User: A proline sits in a loop between helices of my target, the Pathogenicity locus protein from Dyella. How does this antibody Fv meet it?

Target: MEQFSDWERGCLLDVPGIGLAVVSRLEQIGICTLDQLADAEVDDVLLQISTLLGAACWRTSPQARVAVMLAVALARHSAPLASSR

Starting Fv: VH: DVQLQESGPSLVKPSQTLSLTCSVTGDSVTSFLWSWIRKFPGNRLEYMGYVFVDELTIYNPSLKSRISITRDTSKNQYYLDLNSVTTEDTATYYCANGSDSYWGQGTLVTVSA VL: DIVLTQSPATLSVTPGNSVSLSCRASQSVNSMLHWYQQKSHESPRLLIKAASFLASGIPSRFSGSGSGTDFTLSINSVETEDFGMYFCQQRDEFPSTFGGGTKLEIK

A model of the two together, with the target as the first chain:
């Protein structure tokens, strides 16, 4: 299973509302870089994670939606900086 | 060497809007996120919310629609507006960076008639 | 909201002795727990990040342990500058929340 780099993981976890569980679930659905996350859509990510977990209640959680929304926003903000490297 | 400093009135009357400014040096307010935290008498801390990338804002539900956090990139400042204050909003208000590793010195705001 | 309960509320200690401060969460916060020190008339100072990671510039006599719901801040051989308030903060779920604090005072 591919994982976010230590730097990318640190960026995600510094956002209040993005916890370790959300980061792990992104990796489990195959999102392991901020570049990949920047291309994602919040509703698609929520669907993929809820399908993987078989947990309908997770996809309706306000905390889960906020966490994914913040993660995608972070990634889209960071992608231009990462691509210039 | 990021430094944050709160400024604004120390006394606000009930029903008015509490407005505070955080001035930031050593980093840009356009990067990452910038938060407001308050400490009530009796040492209870409350995370109020933050402004994030792309002008996204995240607010503590306990404050509902009373709170607004904004920023001005030309002045490298961000702001707290808290509407319809009551005496229960009396607290020391802190601004802080996104990792909560740099905090301002805090400013006491008293809400009193 | 996740409730953090710190105990004891006040801890009296003679300098040179070691102490442990407790923070318990109402649900798992994994390792997403920070510890702060706040002295009178000062802003909070980050001591421990993510349960056990010592923040930059913090003396090694401070350490943190725990995961899930039970967390401990340890101070080995308390010094006079260590007296003050200590708060835990969870950042696993929004809104981020703080414990009620432990006052560390001279015995």
């Amino acid at each position: 299973m591919e994982q976010f780099s230590d730097w990318e993981r640190g960026c995600l976890l510094d956002v209040p509302g993005i916890g370790l569980a959300v980061v792990s679930r992104l990796e489990q659905i195959g999102i392991c870089t901020l570049d990949q996350l920047a291309d994602a859509e919040v509703d698609d990510v929520l669907l993929q994670i809820s399908t993987l977990l078989g947990a309908a209640c997770w996809r309706t959680s306000p905390q889960a939606r906020v966490a994914v929304m913040l993660a995608v926003a972070l990634a889209r903000h960071s992608a231009p900086l990462a691509s210039s490297r | 060497d990021v430094q944050l400093q709160e400024s604004g009135p120390s006394l606000v009357k009930p029903s008015q809007t509490l407005s505070l400014t955080c001035s930031v040096t050593g980093d840009s307010v356009t990067s990452f996120l910038w938060s407001w935290i308050r400490k009530f008498p009796g040492n209870r801390l409350e995370y109020m919310g933050y402004v994030f990338v792309d002008e996204l804002t995240i607010y503590n539900p306990s404050l509902k629609s009373r709170i607004s956090i904004t920023r001005d990139t030309s002045k490298n400042q961000y702001y707290l507006d808290l509407n319809s204050v009551t005496t229960e909003d009396t607290a020391t208000y802190y601004c802080a960076n996104g990792s909560d590793s740099y905090w301002g010195q805090g400013t006491l705001v008293t809400v009193s008639a | 909201d996740i409730v953090l309960t710190q105990s004891p509320a006040t801890l009296s200690v003679t300098p040179g002795n070691s102490v442990s401060l407790s923070c318990r969460a109402s649900q798992s916060v994994n390792s997403m727990l920070h510890w702060y020190q706040q002295k009178s008339h000062e802003s909070p100072r980050l001591l421990i990040k993510a349960a056990s990671f010592l923040a930059s510039g913090i003396p090694s006599r401070f350490s943190g342990s725990g995961s899930g719901t039970d967390f401990t801040l340890s101070i080995n051989s308390v010094e006079t500058e260590d007296f003050g308030m200590y708060f835990c903060q969870q950042r696993d779920e929004f809104p981020s929340t703080f414990g009620g604090g432990t006052k560390l005072e001279i015995k």

Reply: Every structure and binding outcome here is predicted rather than measured. Binder residues carry HC or LC, for heavy or light chain, and the rest are the target's; numbering is sequential along each chain.

That proline, Pro16, lies against HC Leu33, HC Tyr47, HC Tyr50 and LC Phe94. Nearby, Asp14 forms a salt bridge with LC Lys49, while CDR-H2 covers the helical residues Leu70, Ala73, Leu74 and His77. Each step edits the incumbent, the best design so far.

User: LC Asn30, in CDR-L1, touches Leu20. Can I order LC N30R without worrying about losing binding?

Reply: No, predicted binding drops sharply, and no reliable pose emerges. A long, positive side chain may fit poorly beside hydrophobic Leu20.

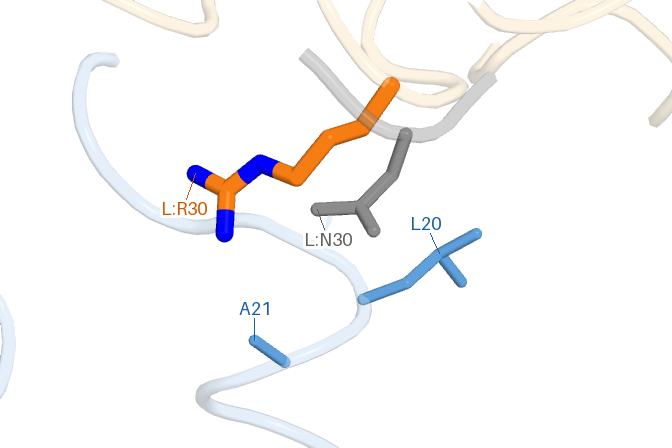
LC N30R is shown near Leu20 and Ala21, with the old side chain gray, the new one orange and target residues blue. In every panel, a dashed line is a polar contact in that particular model; the description keeps to bonds found in a majority of the models.

User: HC Leu33 contacts Val15 and Pro16, HC Leu56 grazes Ala73, and LC Phe94 meets Pro16. Imagine a version with HC L33I, HC L56I and LC F94L. How would its affinity compare?

Reply: Predicted affinity is higher, making this the incumbent. HC Ile33 keeps both contacts, and HC Ile56 brushes Met69, Leu70 and Ala73. LC Leu94 rests against Pro16 and Gly17, with a backbone hydrogen bond to Gln63, while LC Arg91 gains a backbone bond to Gly17. The loop may seat better, though no single edit can take credit.

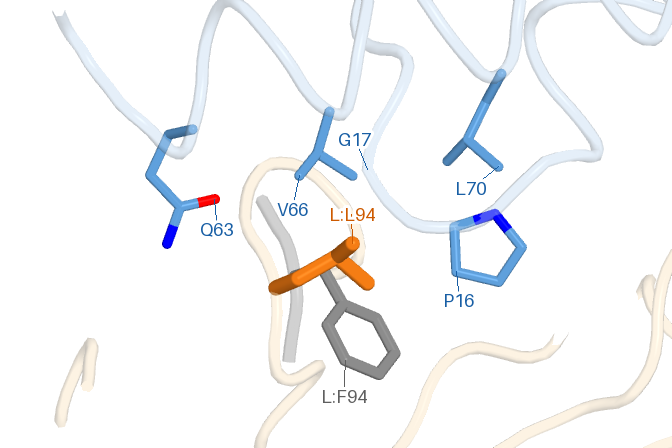
LC F94L is shown with Pro16, Gly17 and Gln63.

User: HC Phe52 covers Val15, Leu70 and Leu74, HC Val53 meets Ala73 and His77, and LC Glu93 touches Gln63. Which direction does affinity move with HC F52W, HC V53F and LC E93S?

Reply: Steeply downward in the prediction, with no dependable pose. Two enlarged side chains may crowd the helix.

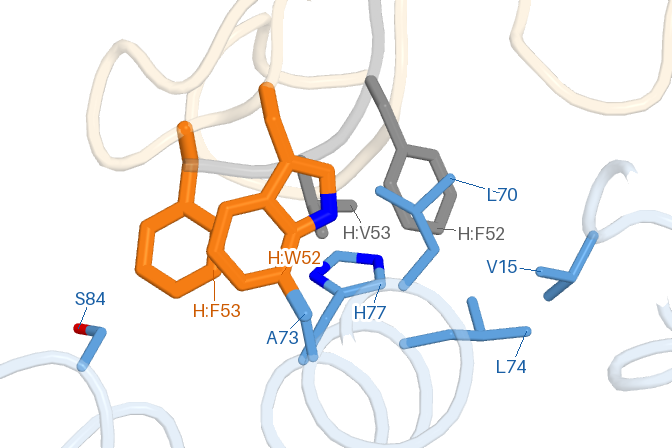
HC F52W and HC V53F are shown with Val15, Leu70, Ala73, Leu74 and His77.

User: HC Tyr50 and LC Arg91 hydrogen-bond to the backbones of Pro16 and Asp14 respectively, and HC Val53 touches the helix. Which way does binding move with HC Y50D, HC V53A and LC R91Q?

Reply: Far downward, as modelled, and the binder's placement becomes uncertain. Losing the ring against Pro16, and possibly both hydrogen bonds, could unseat the loop.

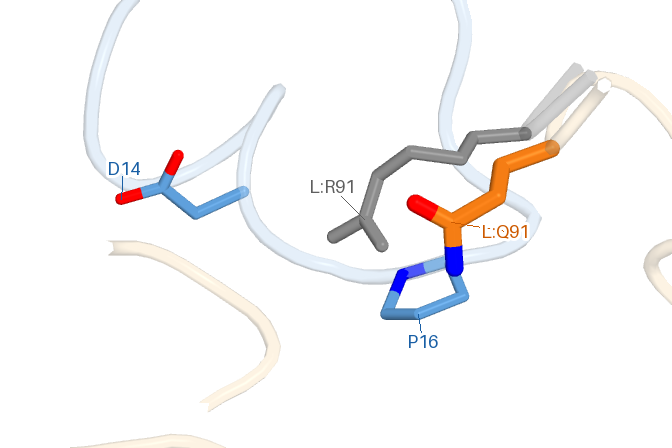
LC R91Q is overlaid on the incumbent's pose beside Asp14 and Pro16.

User: HC Tyr50 and LC Leu94 flank Pro16, while HC Phe52 bridges Val15 and the helix. Would HC Y50H, HC F52Y and LC L94V strengthen the grip?

Reply: No, the predicted grip is much weaker, without a trustworthy pose. Although the edits look conservative, they shorten two side chains around the proline and add a hydroxyl at a hydrophobic patch, which may spoil the fit.

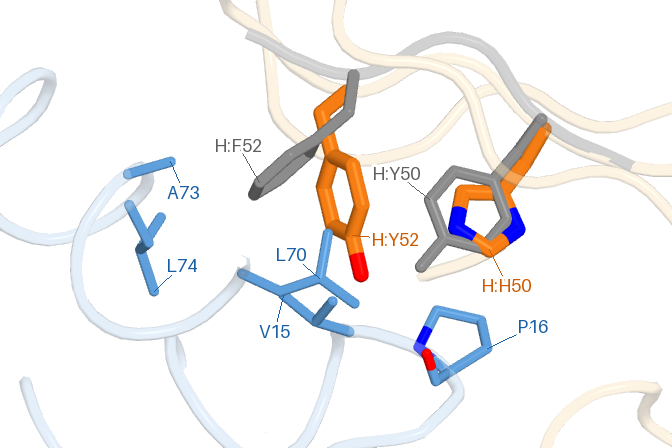
HC F52Y and HC Y50H are overlaid on the incumbent's pose near Val15, Pro16, Leu70 and Leu74.

User: LC Asp92 skims Gly17, Gly19 and Leu20, HC Phe52 spans loop and helix, and LC Leu94 covers Pro16 and Gly17. In which direction do HC F52I, LC D92N and LC L94F push binding?

Reply: Strongly downward, by prediction. HC Ile52 makes no lasting contact, LC Asn92 only grazes the two glycines, and LC Phe94 just reaches Gly17. Isoleucine probably cannot span the gap the ring fills.

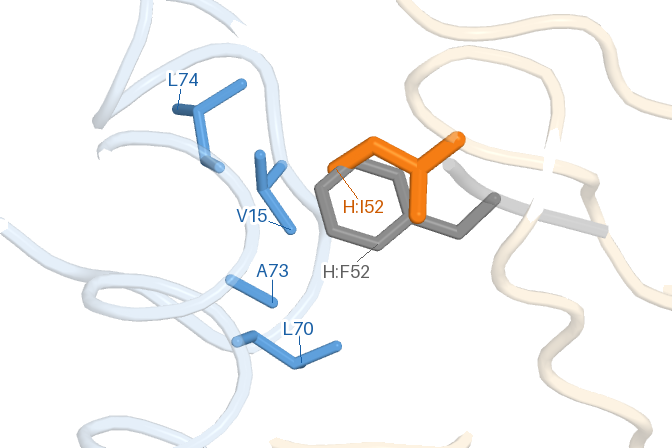
HC F52I is shown with Val15, Leu70, Ala73 and Leu74.

User: HC Ile33 touches Val15 and Pro16, LC Met32 touches Leu13, Gly19 and Leu20, and LC Leu94 touches Pro16 and Gly17. Can I safely order HC I33L, LC M32I and LC L94F?

Reply: Yes, predicted binding holds about steady, so the incumbent stays. HC Leu33 keeps both contacts, LC Ile32 retains only Leu13, and LC Phe94 only Pro16. A new hydrogen bond from LC Asp92 to the Leu20 backbone may offset the losses.

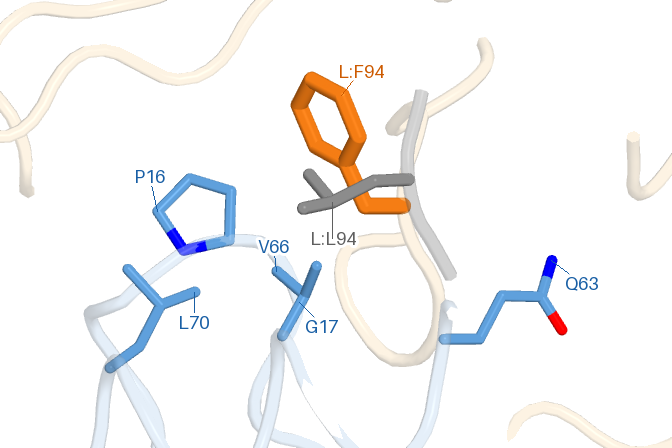
LC L94F is shown with Pro16, Gly17 and Gln63.

User: LC Ser96, in CDR-L3, has no consistent target contact. How would a version differing only by LC S96T compare?

Reply: Its computed affinity is higher, and it becomes the incumbent. LC Thr96 makes no stable contact either, and LC Arg91 loses its Gly17 bond, so the contacts do not explain the gain.

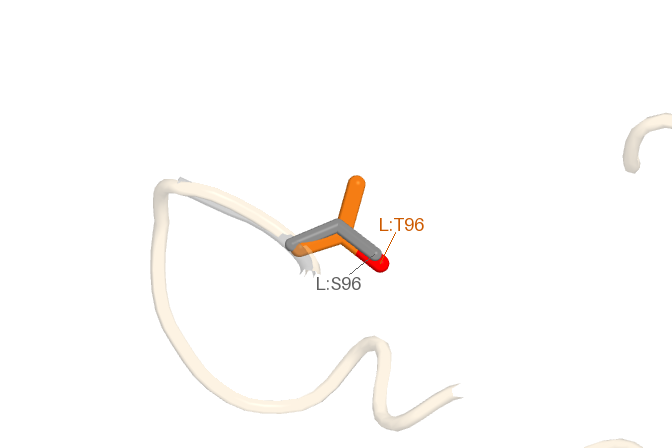
LC S96T is shown, with no target residue near enough to draw.

User: HC Tyr50 holds Pro16, HC Val53 meets Ala73 and His77, and HC Ile58 touches Leu70. Where does affinity move with HC Y50W, HC V53S and HC I58M?

Reply: Sharply downward in the model, and the pose shifts. HC Trp50 leaves Pro16 for Val66 and Leu70, while HC Ser53 and HC Met58 disengage. New CDR-H1 contacts with His77 and Val15 do not compensate. Tryptophan's bulk may displace the loop.

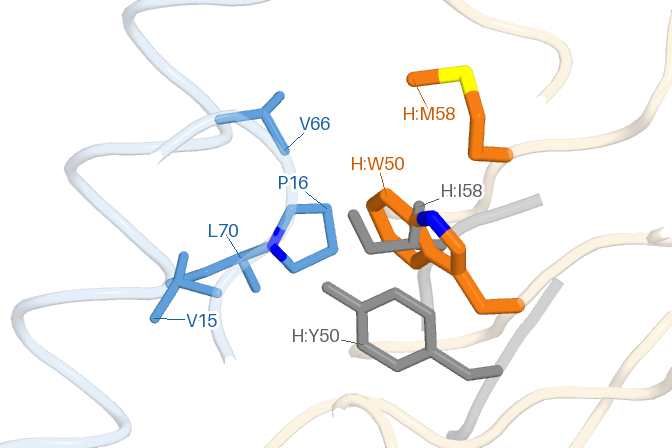
HC Y50W and HC I58M are shown with Val15, Pro16, Val66 and Leu70.

User: HC Ile56 now rests on Met69. Which direction does binding move with HC I56L?

Reply: Downward, as predicted. HC Leu56 loses Met69 and merely brushes Leu70 and Ala73. These side chains are isomers, so shape is the likely cause: branching nearer the backbone seems to suit this spot on the helix.

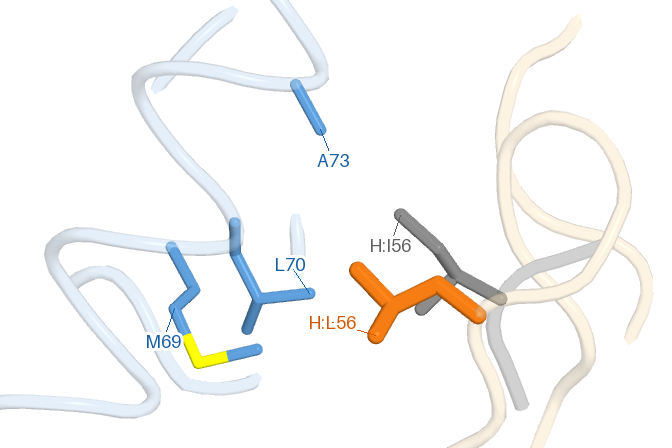
HC I56L is shown with Met69, Leu70 and Ala73.

User: HC Glu55 has no regular contact, LC Met32 meets Leu13 and Leu20, and LC Leu94 meets Pro16 and Gly17. Would HC E55G, LC M32E and LC L94F tighten the grip?

Reply: No, the modelled grip weakens greatly. HC Gly55 stays unengaged, LC Glu32 loses Leu13, LC Phe94 loses Gly17, and HC Ile56 leaves Met69. A charge beside leucines and a more flexible CDR-H2 could both contribute.

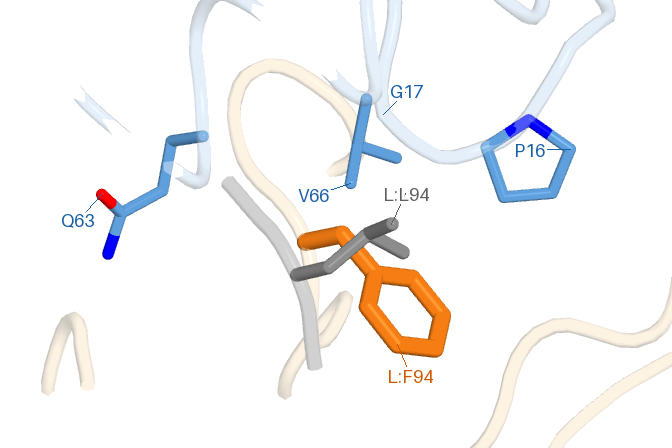
LC L94F is shown with Pro16, Gly17, Gln63 and Val66.

User: HC Phe52 covers Val15, Leu70 and Leu74, HC Ile58 touches Leu70, and LC Arg91 bonds to the Asp14 backbone. In which direction do HC F52L, HC I58V and LC R91I push binding?

Reply: Downward, in the prediction. HC Leu52 keeps only Leu70, which HC Val58 hardly reaches. LC Ile91 meets Pro16 and bonds to Gly17 through its backbone, but thinner packing on the helix probably outweighs that.

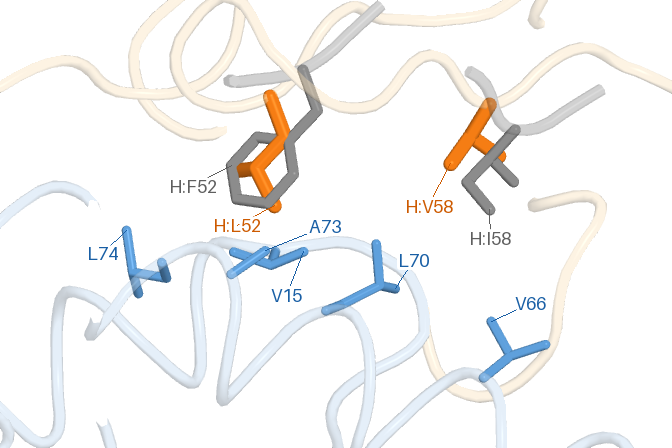
HC F52L and HC I58V are shown with Val15, Val66, Leu70 and Leu74.

User: LC Leu94 lies against Pro16 and Gly17. Can I order LC L94N without risking binding?

Reply: No, binding is expected to drop. LC Asn94 hydrogen-bonds to the Pro16 backbone and makes a backbone bond with Gln63, but the packing disappears. Those bonds may not repay the cost of pulling water off an amide.

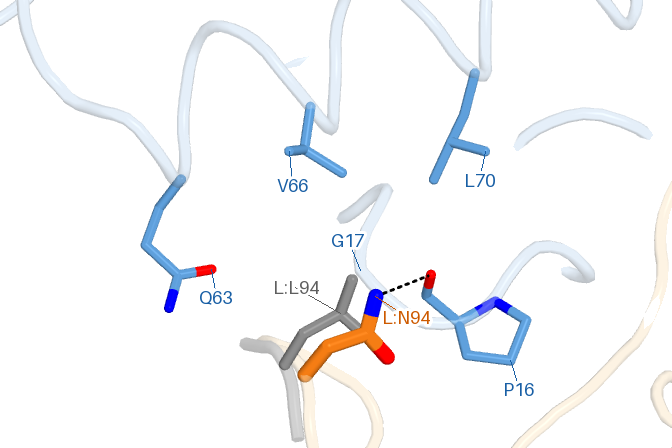
LC L94N is shown with Pro16, Gly17 and Gln63.

User: HC Ser99, in CDR-H3, grazes Asp14, LC Met32 meets Leu13 and Leu20, and LC Leu94 covers Pro16 and Gly17. Imagine HC S99R, LC M32S and LC L94N together. How would affinity compare?

Reply: Computed affinity is lower. HC Arg99 forms a salt bridge with Asp14, LC Ser32 only skims Gly19 and Leu20, and LC Asn94 again bonds to Pro16. The added charge pair apparently cannot replace the lost hydrophobic packing.

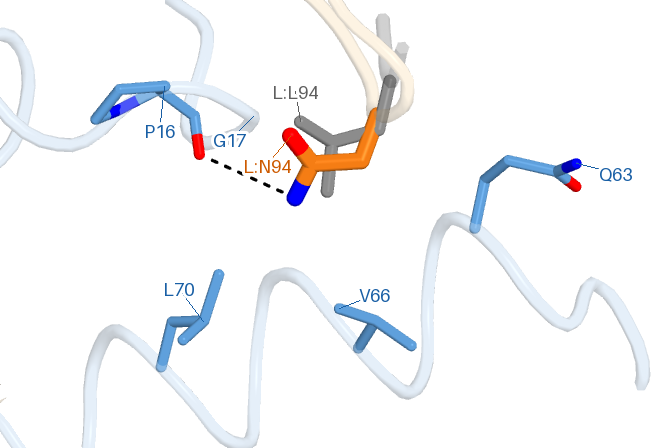
LC L94N is shown with Pro16, Gly17, Val66 and Leu70.

User: HC Tyr50 holds Pro16, HC Gly98 brushes Asp14, and LC Arg91 bonds to the Asp14 backbone. Which direction does affinity move with HC Y50V, HC G98S and LC R91G?

Reply: Far downward, by prediction, with no credible pose. Shrinking two large side chains plausibly leaves the target loop unsupported.

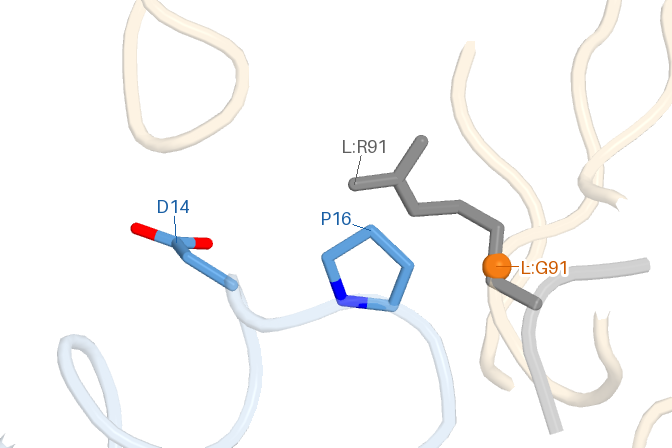
LC R91G is shown with Asp14 and Pro16.

User: HC Tyr50, HC Ile56 and LC Arg91 engage Pro16, Met69 and Asp14 respectively. Which way does binding move with HC Y50G, HC I56L and LC R91K?

Reply: Steeply downward in the model. HC Gly50 loses hold of the target, although HC Leu56 contacts Met69 and Leu70, and LC Lys91 meets Pro16 and bonds to Gly17. Removing the tyrosine likely leaves a cavity, though this step does not isolate it.

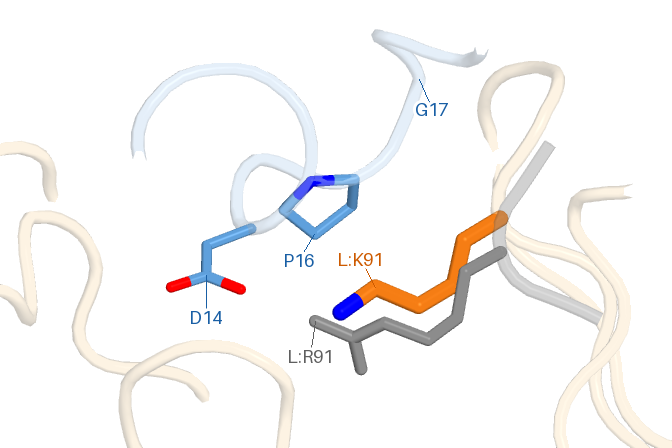
LC R91K is shown with Asp14, Pro16 and Gly17.

User: HC Phe32 touches Leu74 and His77, LC Asn30 now lacks a stable contact, and LC Arg91 bonds to the Asp14 backbone. Would HC F32Y, LC N30D and LC R91T strengthen the grip?

Reply: Yes, predicted binding strengthens, and this becomes the incumbent. HC Tyr32 hydrogen-bonds to Asp14, LC Asp30 rests on Leu20, and LC Thr91 pairs backbone to backbone with Gly17. LC Met32 also gains Gly19. The tyrosine hydroxyl may give Asp14 a useful partner while threonine leaves the loop room, but their contributions cannot be separated.

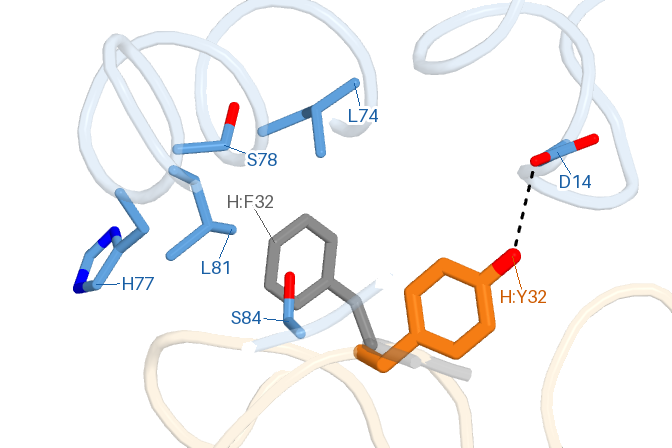
HC F32Y is shown with Asp14, Leu74 and His77.

User: HC Tyr32 bonds to Asp14, HC Ile56 touches Met69, and LC Thr91 bonds to Gly17. In which direction do HC Y32S, HC I56V and LC T91A push binding?

Reply: Downward, as computed. HC Val56 keeps Met69 and LC Ala91 keeps the backbone bond, but HC Ser32 loses Asp14. Serine is probably too short to deliver its hydroxyl, though the other trims may matter too.

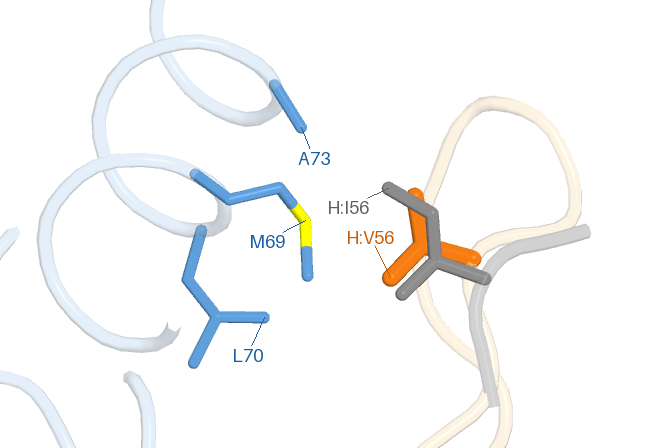
HC I56V is shown with Met69, Leu70 and Ala73.

User: Which design comes out best?

Reply: The incumbent carrying HC F32Y, HC L33I, HC L56I, LC N30D, LC R91T, LC F94L and LC S96T. It is predicted to bind far better than the start, with a confidently modelled interface.

Final Fv: VH: DVQLQESGPSLVKPSQTLSLTCSVTGDSVTSYIWSWIRKFPGNRLEYMGYVFVDEITIYNPSLKSRISITRDTSKNQYYLDLNSVTTEDTATYYCANGSDSYWGQGTLVTVSA VL: DIVLTQSPATLSVTPGNSVSLSCRASQSVDSMLHWYQQKSHESPRLLIKAASFLASGIPSRFSGSGSGTDFTLSINSVETEDFGMYFCQQTDELPTTFGGGTKLEIK

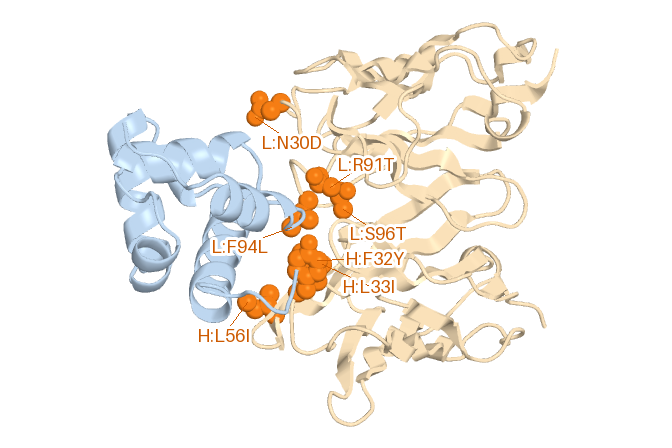
The final complex shows the target in pale blue and the binder in pale orange, with side chains that differ from the start as orange spheres.

User: What does this target want from a binder?

Reply: The predictions favor holding the proline loop and the neighboring helix together. Around Pro16, they favor the ring and hydroxyl of HC Tyr50, with aliphatic HC Ile33 and LC Leu94. Asp14 takes polar partners in HC Tyr32, HC Ser99 and LC Lys49, while LC Thr91 meets the Gly17 backbone and hydrophobic LC Met32 covers Leu13 and Gly19.

Along the helix, they favor HC Phe52 bridging Val15, Leu70 and Leu74, flanked by branched HC Val53, HC Ile56 and HC Ile58, with HC Asp54 hydrogen-bonding to His77. LC Thr96 is favored without any lasting contact.

Single edits argue against LC Arg30, HC Leu56 and LC Asn94. Every variant replacing HC Tyr50, HC Phe52 or HC Val53, or putting a polar residue in place of LC Met32, also fares worse, though always alongside other edits. Overall, the predictions favor adding polar bonds only where the close hydrophobic fit survives.